Target, the type IV pilus assembly protein PilZ from Desulfococcus (possibly a single domain): MNEVKAFIDNSGEAVIKCPRCHATRVVDVKEYSRLDHIVRFKVTCPCKHVYRVILERREFFRKPVRLTGVCRMREGVPAVDIHIHNLSRKGLRIELMKDDPPAIGDKVTVEFRLDDEKKTLIRKEALVRTLMGRFVGLEFFSIDPYNVYDKALGFYLM

Starting design, a 93-residue minibinder: QPKREVRAVQQPDGTLRYELDGERHVAPNATYQLRLEDDGPLQLILVQYGSALERLRRGEPLPDDDITFKFVQFSPNARVRTFPDGTLIVRDQ

Modelled complex:
């Protein structure tokens, strides 16, 4: 059975696209908007195709990106070049351009520009959550909807 | 062209009884959503929760495929009647 992703918007709605006929339809999914786990449901399209939808919130969506930036492991130490591979409202996955990884639990500062028209600057503190070689999983230390960087991330990830 | 017609009755016990194009259905733990898009077709969405609604409200893991959505599309000029007792009638003109 085919699976497709759908994202819950701010009004508790999701747009679903049939993988066979490509028709798009809107459903009310606000009952699922507070979930901490993935929800799958089955859809029967008017075209008779039956498929599965994976429902995700925009805030947890990891956008694949190809961004560059820097990561400062400690104050007073030169920042390390990084490549950013995915980005969400809660964190990011980076690749370090030096073979000197941080420890899990370290607090770091990341600075990068989005690939939007204005090349919007993002500068945020993050905690090291995962390590896999030079790949580092970061969780933003704080999320504040009134912070200029969190607002920019929210708009970019819409 | 055959006219598309749905008659649906939302029962108090959470069962949705509906007739779609002459076929009768009884769906426990089910409901409907009705959507009218600007300049688009009227959409009826039949939602079956199975046991998932109670689990969802409690934040518990859901069984695979326990929630189903079935889309029924009508023309933009379809006539819709709704009643306080949860009865819905939708019919293409």
């Amino acid at each position: 059975m085919n699976e497709v992703k759908a994202f819950i918007d701010n009004s508790g709605e999701a747009v679903i696209k049939c993988p066979r006929c490509h028709a798009t339809r809107v459903v009310d999914v606000k009952e699922y908007s507070r979930l901490d786990h993935i929800v799958r449901f089955k859809v029967t399209c008017p075209c008779k195709h039956v498929y599965r939808v994976i429902l995700e919130r925009r805030e947890f969506f990891r956008k694949p990106v190809r961004l560059t930036g820097v990561c400062r492991m400690r104050e007073g130490v030169p920042a390390v070049d990084i490549h950013i591979h995915n980005l969400s409202r809660k964190g990011l996955r980076i690749e370090l351009m030096k073979d000197d990884p941080p420890a899990i639990g370290d607090k770091v500062t990341v600075e990068f520009r989005l690939d939007d028209e204005k090349k919007t600057l993002i500068r945020k503190e993050a905690l090291v959550r995962t390590l896999m070689g030079r790949f580092v999983g970061l969780e933003f230390f704080s999320i504040d909807p009134y912070n200029v960087y969190d607002k920019a991330l929210g708009f970019y990830l819409m | 062209q055959p006219k598309r017609e749905v008659r649906a009755v939302q029962q108090p016990d959470g069962t949705l009884r509906y007739e779609l194009d002459g076929e009768r259905h009884v769906a426990p733990n089910a409901t409907y959503q009705l959507r009218l898009e600007d300049d688009g077709p009227l959409q009826l969405i039949l939602v079956q929760y199975g046991s998932a609604l109670e689990r969802l409200r409690r934040g518990e893991p859901l069984p695979d495929d326990d929630i189903t959505f079935k889309f029924v599309q009508f023309s933009p000029n379809a006539r819709v009647r709704t009643f306080p007792d949860g009865t819905l009638i939708v019919r293409d003109q």

The site lay mostly on target strands. Binder strand 6 paired with the target backbone at Lys42 and Thr44, placing binder Ile67, Phe69 and Phe71 against a largely hydrophobic patch formed by target Val27, Tyr32, Phe41, Val43 and Pro46. Binder helix 1 met the target loop around Tyr32, and polar contacts bordered the patch. All structures and binding outcomes described here were computed, not measured.

The first mutant combined binder swaps of Gln43 to Arg, Glu60 to Lys, Asp65 to Thr and Lys70 to Arg. Modeling suggested much looser binding than for the parent sequence, the best design at that point. No reliable pose emerged, so only the old contacts offered clues. On strand 5, Gln43 had hydrogen-bonded to target Arg25, and loop residue Asp65 had formed a salt bridge with target Arg52. Adding positive charge beside one arginine and removing the other's acidic partner were plausible, though unseparated, causes.

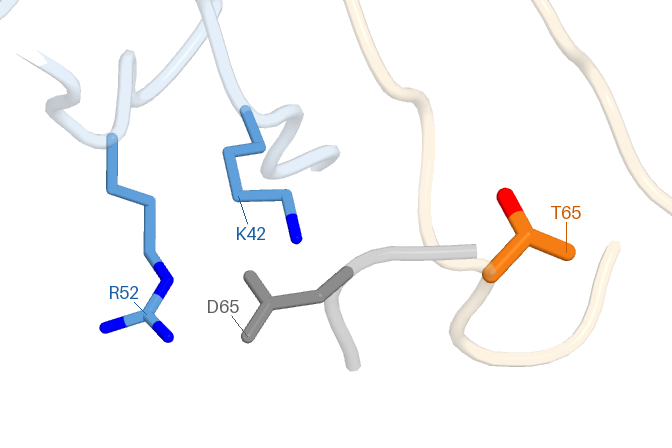
Binder Asp65 to Thr, overlaid on the parent pose near target Lys42 and Arg52, with the old side chain gray, the new one orange and target residues blue. Each close-up shows one of several predicted models, with close polar atoms joined by dashes; the text follows the consensus of the predictions, so the two can differ.

For Leu56 to Tyr with Lys70 to Arg, the prediction was a neutral change. On helix 1, Leu56 had rested against target Glu31, Tyr32 and Leu35. Tyrosine instead contacted target Tyr32, Arg34 and Val39 and hydrogen-bonded to the loop backbone, while Arg70, like lysine, lay against target Thr44. Binder Tyr49 lost its hydrogen bond to target Glu31, so gains and losses may have canceled. Neither swap was kept.

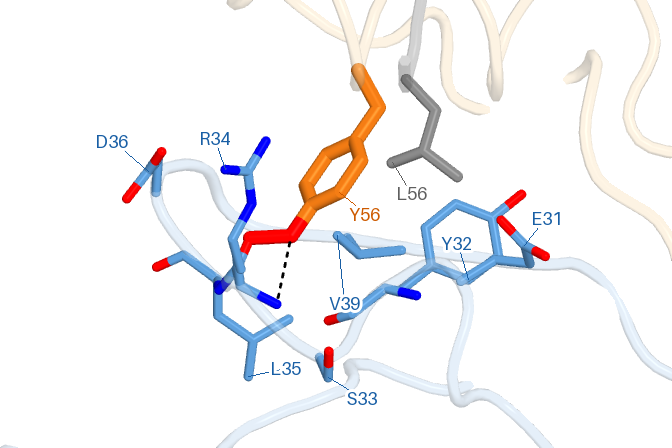
Binder Leu56 to Tyr, with target Glu31 through Asp36 and Val39.

The mutant carrying Ile45 to Leu and Ile67, Thr68 and Phe69 each to Arg looked like a large step backward in predicted binding, and it could not be placed reliably. In the parent, Ile67 and Phe69 had both covered target Tyr32 and Phe41. Burying charged side chains on those rings would probably have been costly, especially near target Arg40 and Lys42, although no single swap could be blamed.

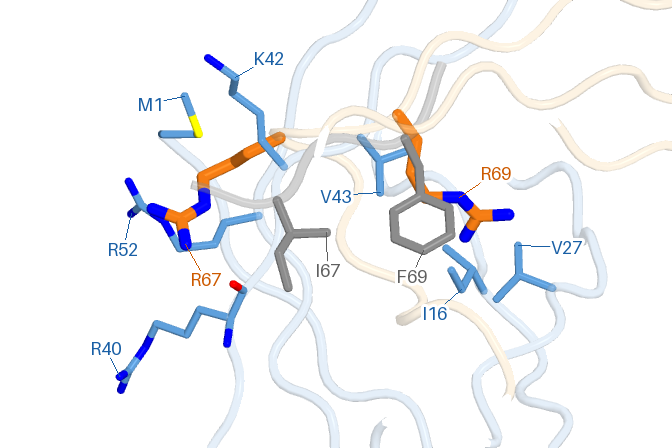
Binder Phe69 to Arg and Ile67 to Arg, overlaid on the parent pose near target Val27, Arg40, Lys42 and Val43.

With Arg35 to Glu, Leu56 to Trp, Thr68 to Ala and Phe69 to His, computed affinity fell far below that of the parent sequence, and the pose was uncertain. On strand 4, Arg35 had formed a salt bridge with target Glu13, which glutamate would be expected to repel. Alanine shortened a side chain that had leaned on target Lys42, and histidine brought polarity to the hydrophobic patch. Any of the swaps could have contributed.

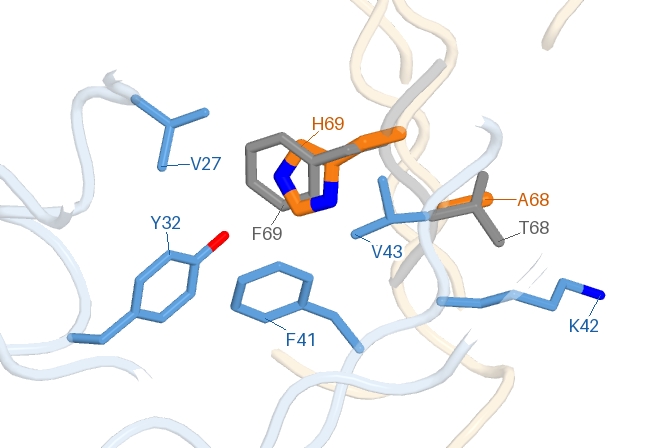
Binder Phe69 to His and Thr68 to Ala, overlaid on the parent pose near target Val27, Tyr32, Phe41, Lys42 and Val43.

Swapping Phe71 to Leu and Gln73 to Thr lowered predicted binding and left no dependable pose. On strand 6, Phe71 had reached target Arg25, Val27, Val43 and Pro46, while Gln73 had hydrogen-bonded to that same arginine. The smaller replacements may have left the patch underfilled and the hydrogen bond out of reach.

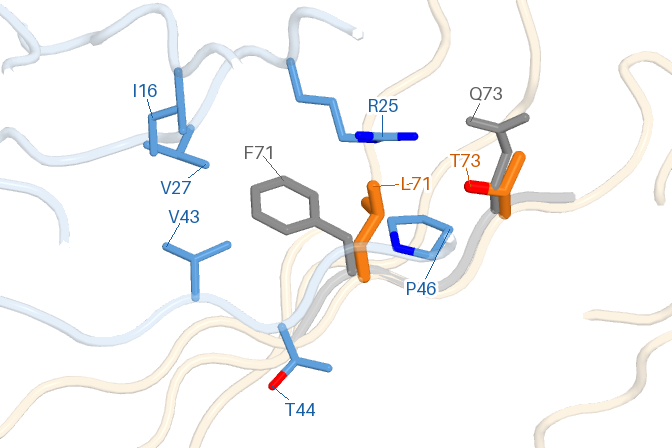
Binder Phe71 to Leu and Gln73 to Thr, overlaid on the parent pose near target Arg25, Val27, Val43 and Pro46.

The modeled complex suggested that Leu56 to Ile alone left binding essentially unchanged. Isoleucine retained contact with target Tyr32 but not with Glu31 or Leu35, and binder Tyr49 traded its hydrogen bond to target Glu31 for packing against target Tyr32. This helix position appeared to tolerate a change of shape, and the parent sequence was retained.

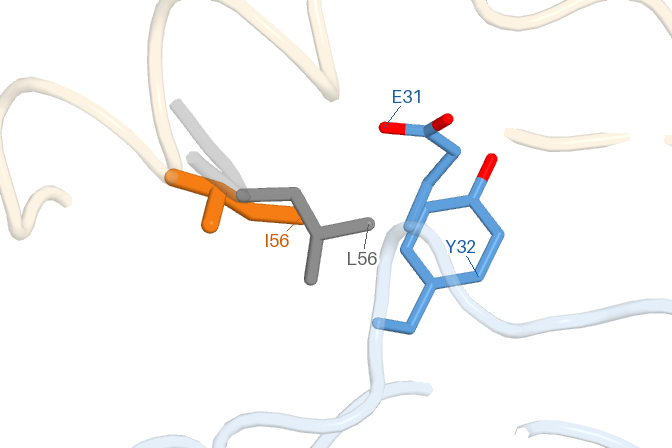
Binder Leu56 to Ile near target Glu31 and Tyr32, with the parent overlaid on the mutant pose.

For Glu60 to Gln, the computed result was neutral. Both side chains only grazed target His37 from a binder loop, so the negative charge probably contributed little there. The swap was not carried forward.

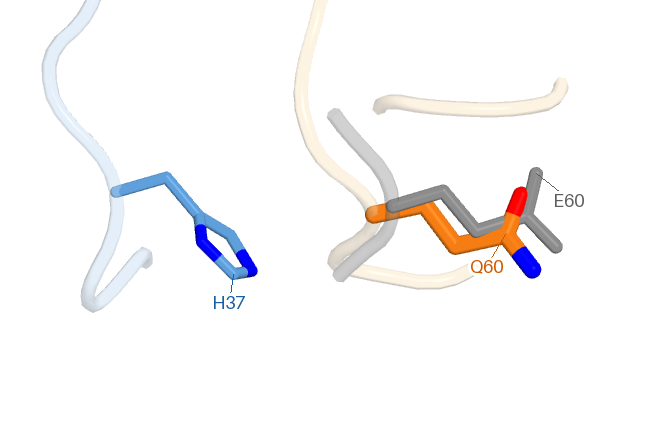
Binder Glu60 to Gln beside target His37.

The mutant with Phe69 to Gln and Gln73 to Phe looked far weaker in the prediction, with no trustworthy pose. It put a polar amide where a ring had covered target Val27, Tyr32 and Phe41, and a ring where an amide had hydrogen-bonded to target Arg25. The binder's overall composition was unchanged, which suggested that the placement of hydrophobic and polar groups along strand 6 mattered.

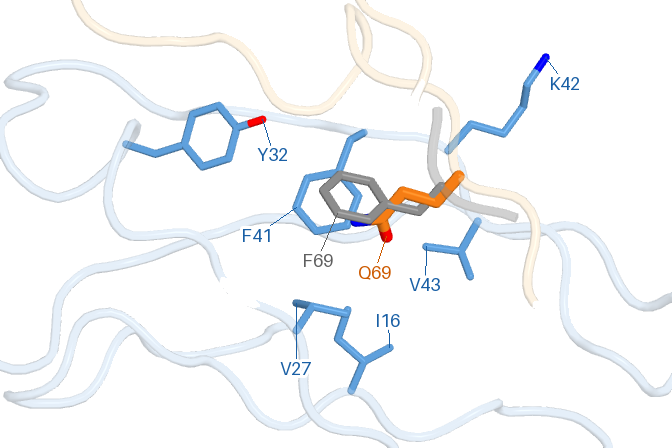
Binder Phe69 to Gln, overlaid on the parent pose near target Val27, Tyr32, Phe41 and Val43.

The next mutant combined Tyr49 to Trp, Gly59 to Ser, Ile67 to Val and Phe69 to Leu. Its expected affinity was neither clearly raised nor lowered. In the binder loops, Trp49 lay against target Tyr32, replacing the hydrogen bond to target Glu31, and Ser59 stayed peripheral. Val67 and Leu69 both lost contact with target Tyr32 but preserved the backbone pairing and contact with target Phe41, and Leu69 also reached target Val43. Position 69 thus seemed not to require an aromatic ring. The parent sequence remained in place.

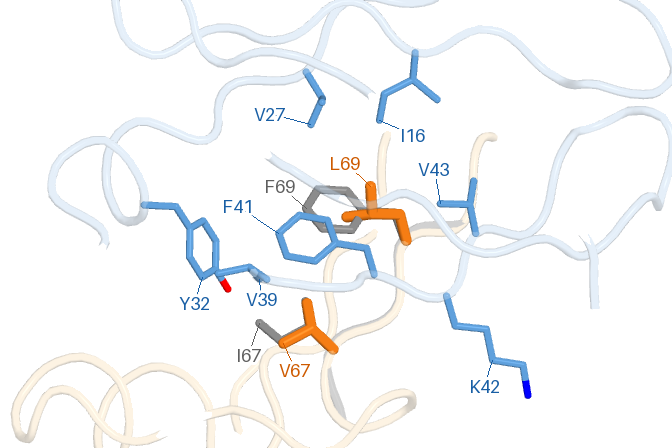
Binder Phe69 to Leu and Ile67 to Val, with target Val27, Tyr32, Val39, Phe41 and Val43.

On its own, Lys70 to Pro sharply lowered predicted binding, and no credible complex was obtained. Lys70 had rested on target Thr44, between binder residues that hydrogen-bonded to the target backbone. Proline lacks an amide hydrogen and restricts backbone geometry, so it probably distorted strand 6. The earlier tolerance of arginine, which suits a strand, was consistent with this reading.

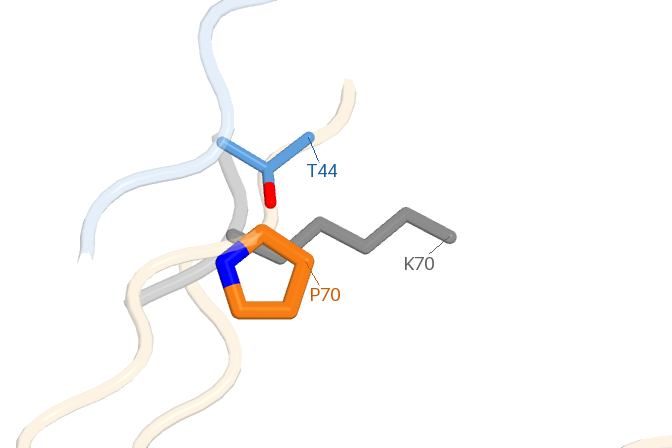
Binder Lys70 to Pro, overlaid on the parent pose beside target Thr44.

Modeling suggested that swapping Ile45, Leu56 and Leu62 each to Phe, together with Thr68 to Val, greatly loosened binding. The pose was unresolved. Ile45 had contacted target Val27 from strand 5, and loop residue Leu62 had only skirted target His37 and Val39. The added rings may have crowded the interface or the binder's own core, but bulk at position 56 alone was an unlikely cause, since tyrosine had been tolerated there.

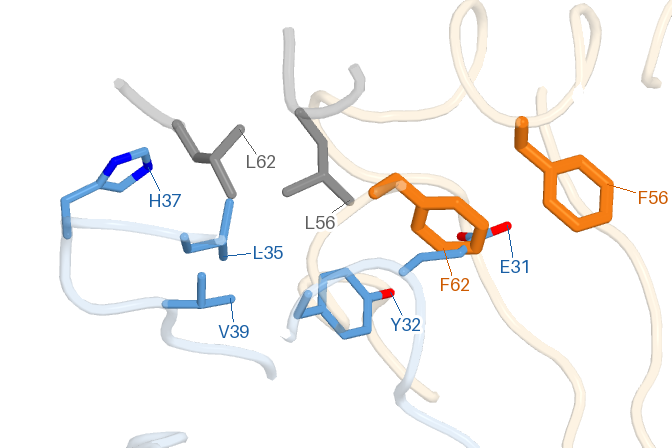
Binder Leu62 to Phe and Leu56 to Phe, overlaid on the parent pose near target Glu31, Tyr32, Leu35, His37 and Val39.

For Leu56 to Ile, Leu62 to Ile, Phe69 to Ile and Asp92 to Glu together, the prediction was an improvement. Ile62 settled against target Val39, which leucine had scarcely reached. Ile69 kept the strand pairing and contact with target Phe41 while giving up target Val27 and Tyr32. Ile56 lay against target Tyr32 and Leu35, and loop residue Glu92, like the aspartate, made no persistent contact. Since Ile56 alone had been neutral, a better fit at position 62 or 69 was plausible but unproven. This mutant became the parent sequence.

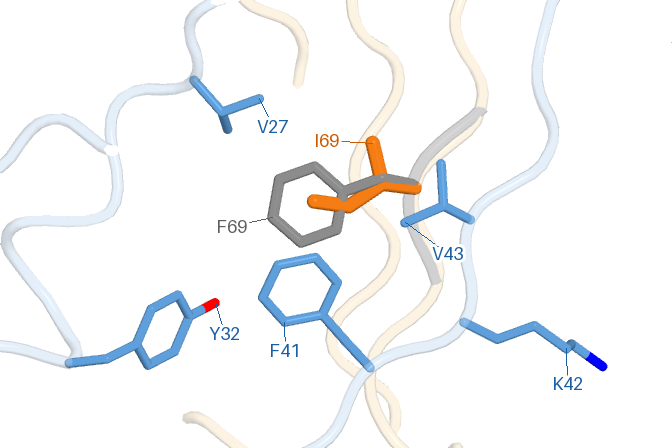
Binder Phe69 to Ile, with target Val27, Tyr32, Phe41, Lys42 and Val43.

The mutant adding Ile45 to Thr and Ile67 to Met looked like a step forward in modeled binding. Met67 maintained the backbone pairing and contacts with target Tyr32 and Phe41, and extended to target Val39, which binder Ile62 now released. Thr45 hardly engaged target Val27, but binder Ile69 took up that contact, and binder Leu53 met target Tyr32. Hydrogen bonds to target Glu31 and His37 were lost, so improved packing may have outweighed them. Both swaps were carried forward.

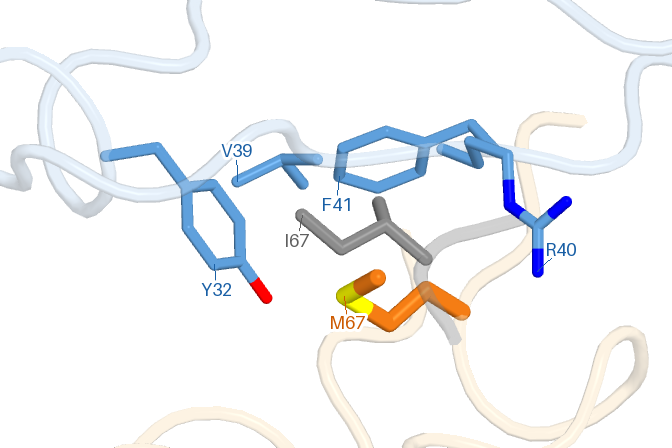
Binder Ile67 to Met near target Tyr32, Val39, Arg40 and Phe41, with the parent overlaid on the mutant pose.

When Met67 was swapped back to Ile, computed affinity was lowered relative to the new parent sequence. Isoleucine still touched target Tyr32 and Phe41 but fell short of Val39, and the contacts just gained by binder Leu53 and Ile69 disappeared. Because Thr45 stayed, this mutant isolated a contribution from methionine, whose longer, flexible side chain probably followed the surface better than a branched one. Met67 was retained.

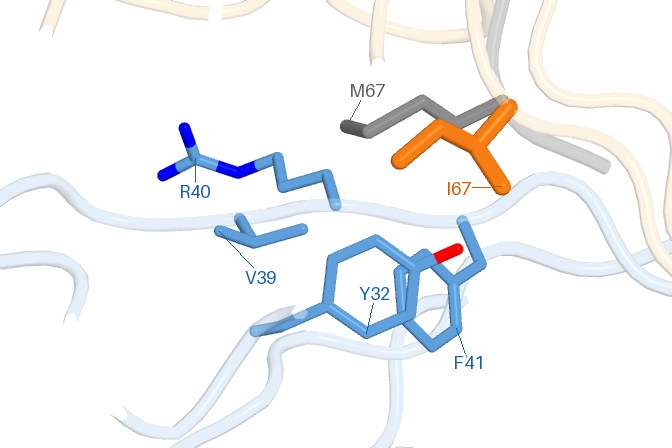
Binder Met67 to Ile, with target Tyr32, Val39, Arg40 and Phe41.

Swapping Arg35 to Tyr kept predicted binding about steady. The salt bridge with target Glu13 vanished, and tyrosine only brushed target Val26, Val27 and Asp28. Either the bridge was worth little, as is common for exposed ion pairs, or a new contact between binder Leu53 and target Leu35 compensated. The parent sequence kept Arg35.

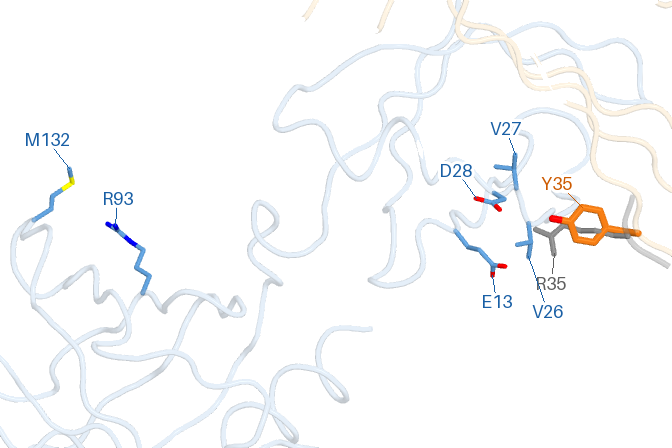
Binder Arg35 to Tyr, with target Glu13, Val26, Val27 and Asp28.

The modeled complex suggested that Tyr49 to His tightened binding. Tyrosine had lain against target Glu31, Tyr32 and Phe41. The smaller histidine gave up the phenylalanine but kept the other contacts and added a hydrogen bond to target Tyr32. Elsewhere, binder Glu60 gained a backbone hydrogen bond to target His37, binder Ile62 packed against that histidine, and binder Met67 reached target Arg40. A compact polar ring may have both suited target Tyr32 and allowed the binder to seat more closely. The swap was kept.

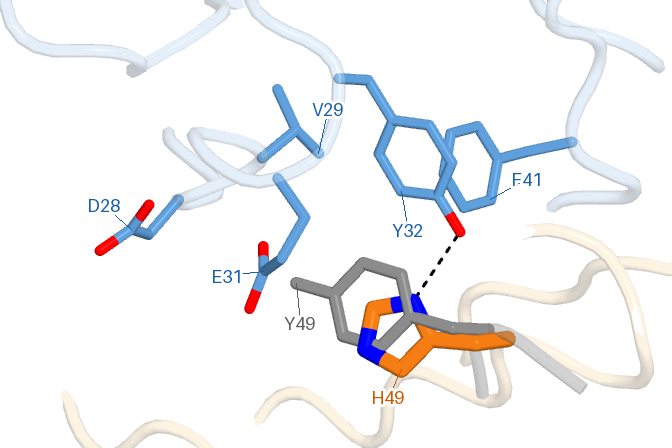
Binder Tyr49 to His, with target Asp28, Val29, Glu31, Tyr32 and Phe41.

The best design overall was this last mutant: QPKREVRAVQQPDGTLRYELDGERHVAPNATYQLRLEDDGPLQLTLVQHGSALERIRRGEPIPDDDMTIKFVQFSPNARVRTFPDGTLIVREQ

It differed from the start by Thr45, His49, Ile56, Ile62, Met67, Ile69 and Glu92. Its predicted binding was far better than that of the starting design, and its interface was modeled with confidence.

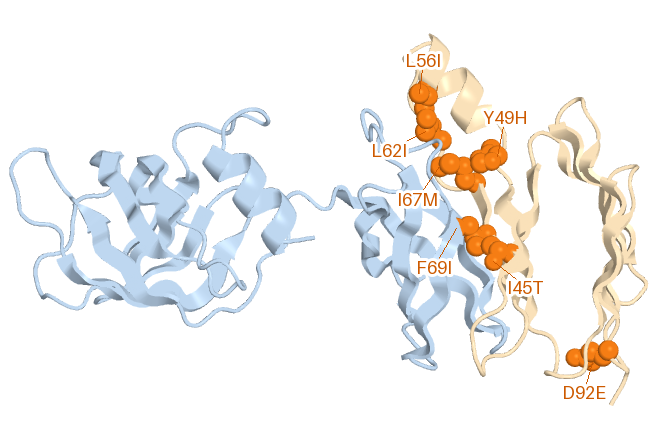
The final complex, with the target pale blue, the binder pale orange and side chains that differ from the start as orange spheres.

Taken together, the predictions favored a binder whose strand 6 paired with target Lys42 and Thr44 and presented hydrophobic side chains to the patch around target Phe41. Methionine was preferred to isoleucine at binder position 67. Position 69 accommodated Phe, Leu or Ile, and Phe71 was present in every reliably posed design, although neither position was varied alone. Beside target Tyr32, histidine was preferred to tyrosine at binder position 49, while position 56 accepted Leu, Ile or Tyr. At the rim, the best design retained binder Gln43 and Gln73 against target Arg25, and binder Asp64 and Asp65 opposite target Arg40 and Arg52, though their individual worth was untested. The charges of binder Arg35 and Glu60 appeared dispensable. The predictions argued directly against proline at position 70 in the pairing strand. On the weaker evidence of combined swaps, they also disfavored charged or polar residues on the hydrophobic patch, added positive charge near the target's arginines, smaller side chains at positions 71 and 73, and several new aromatic rings at once.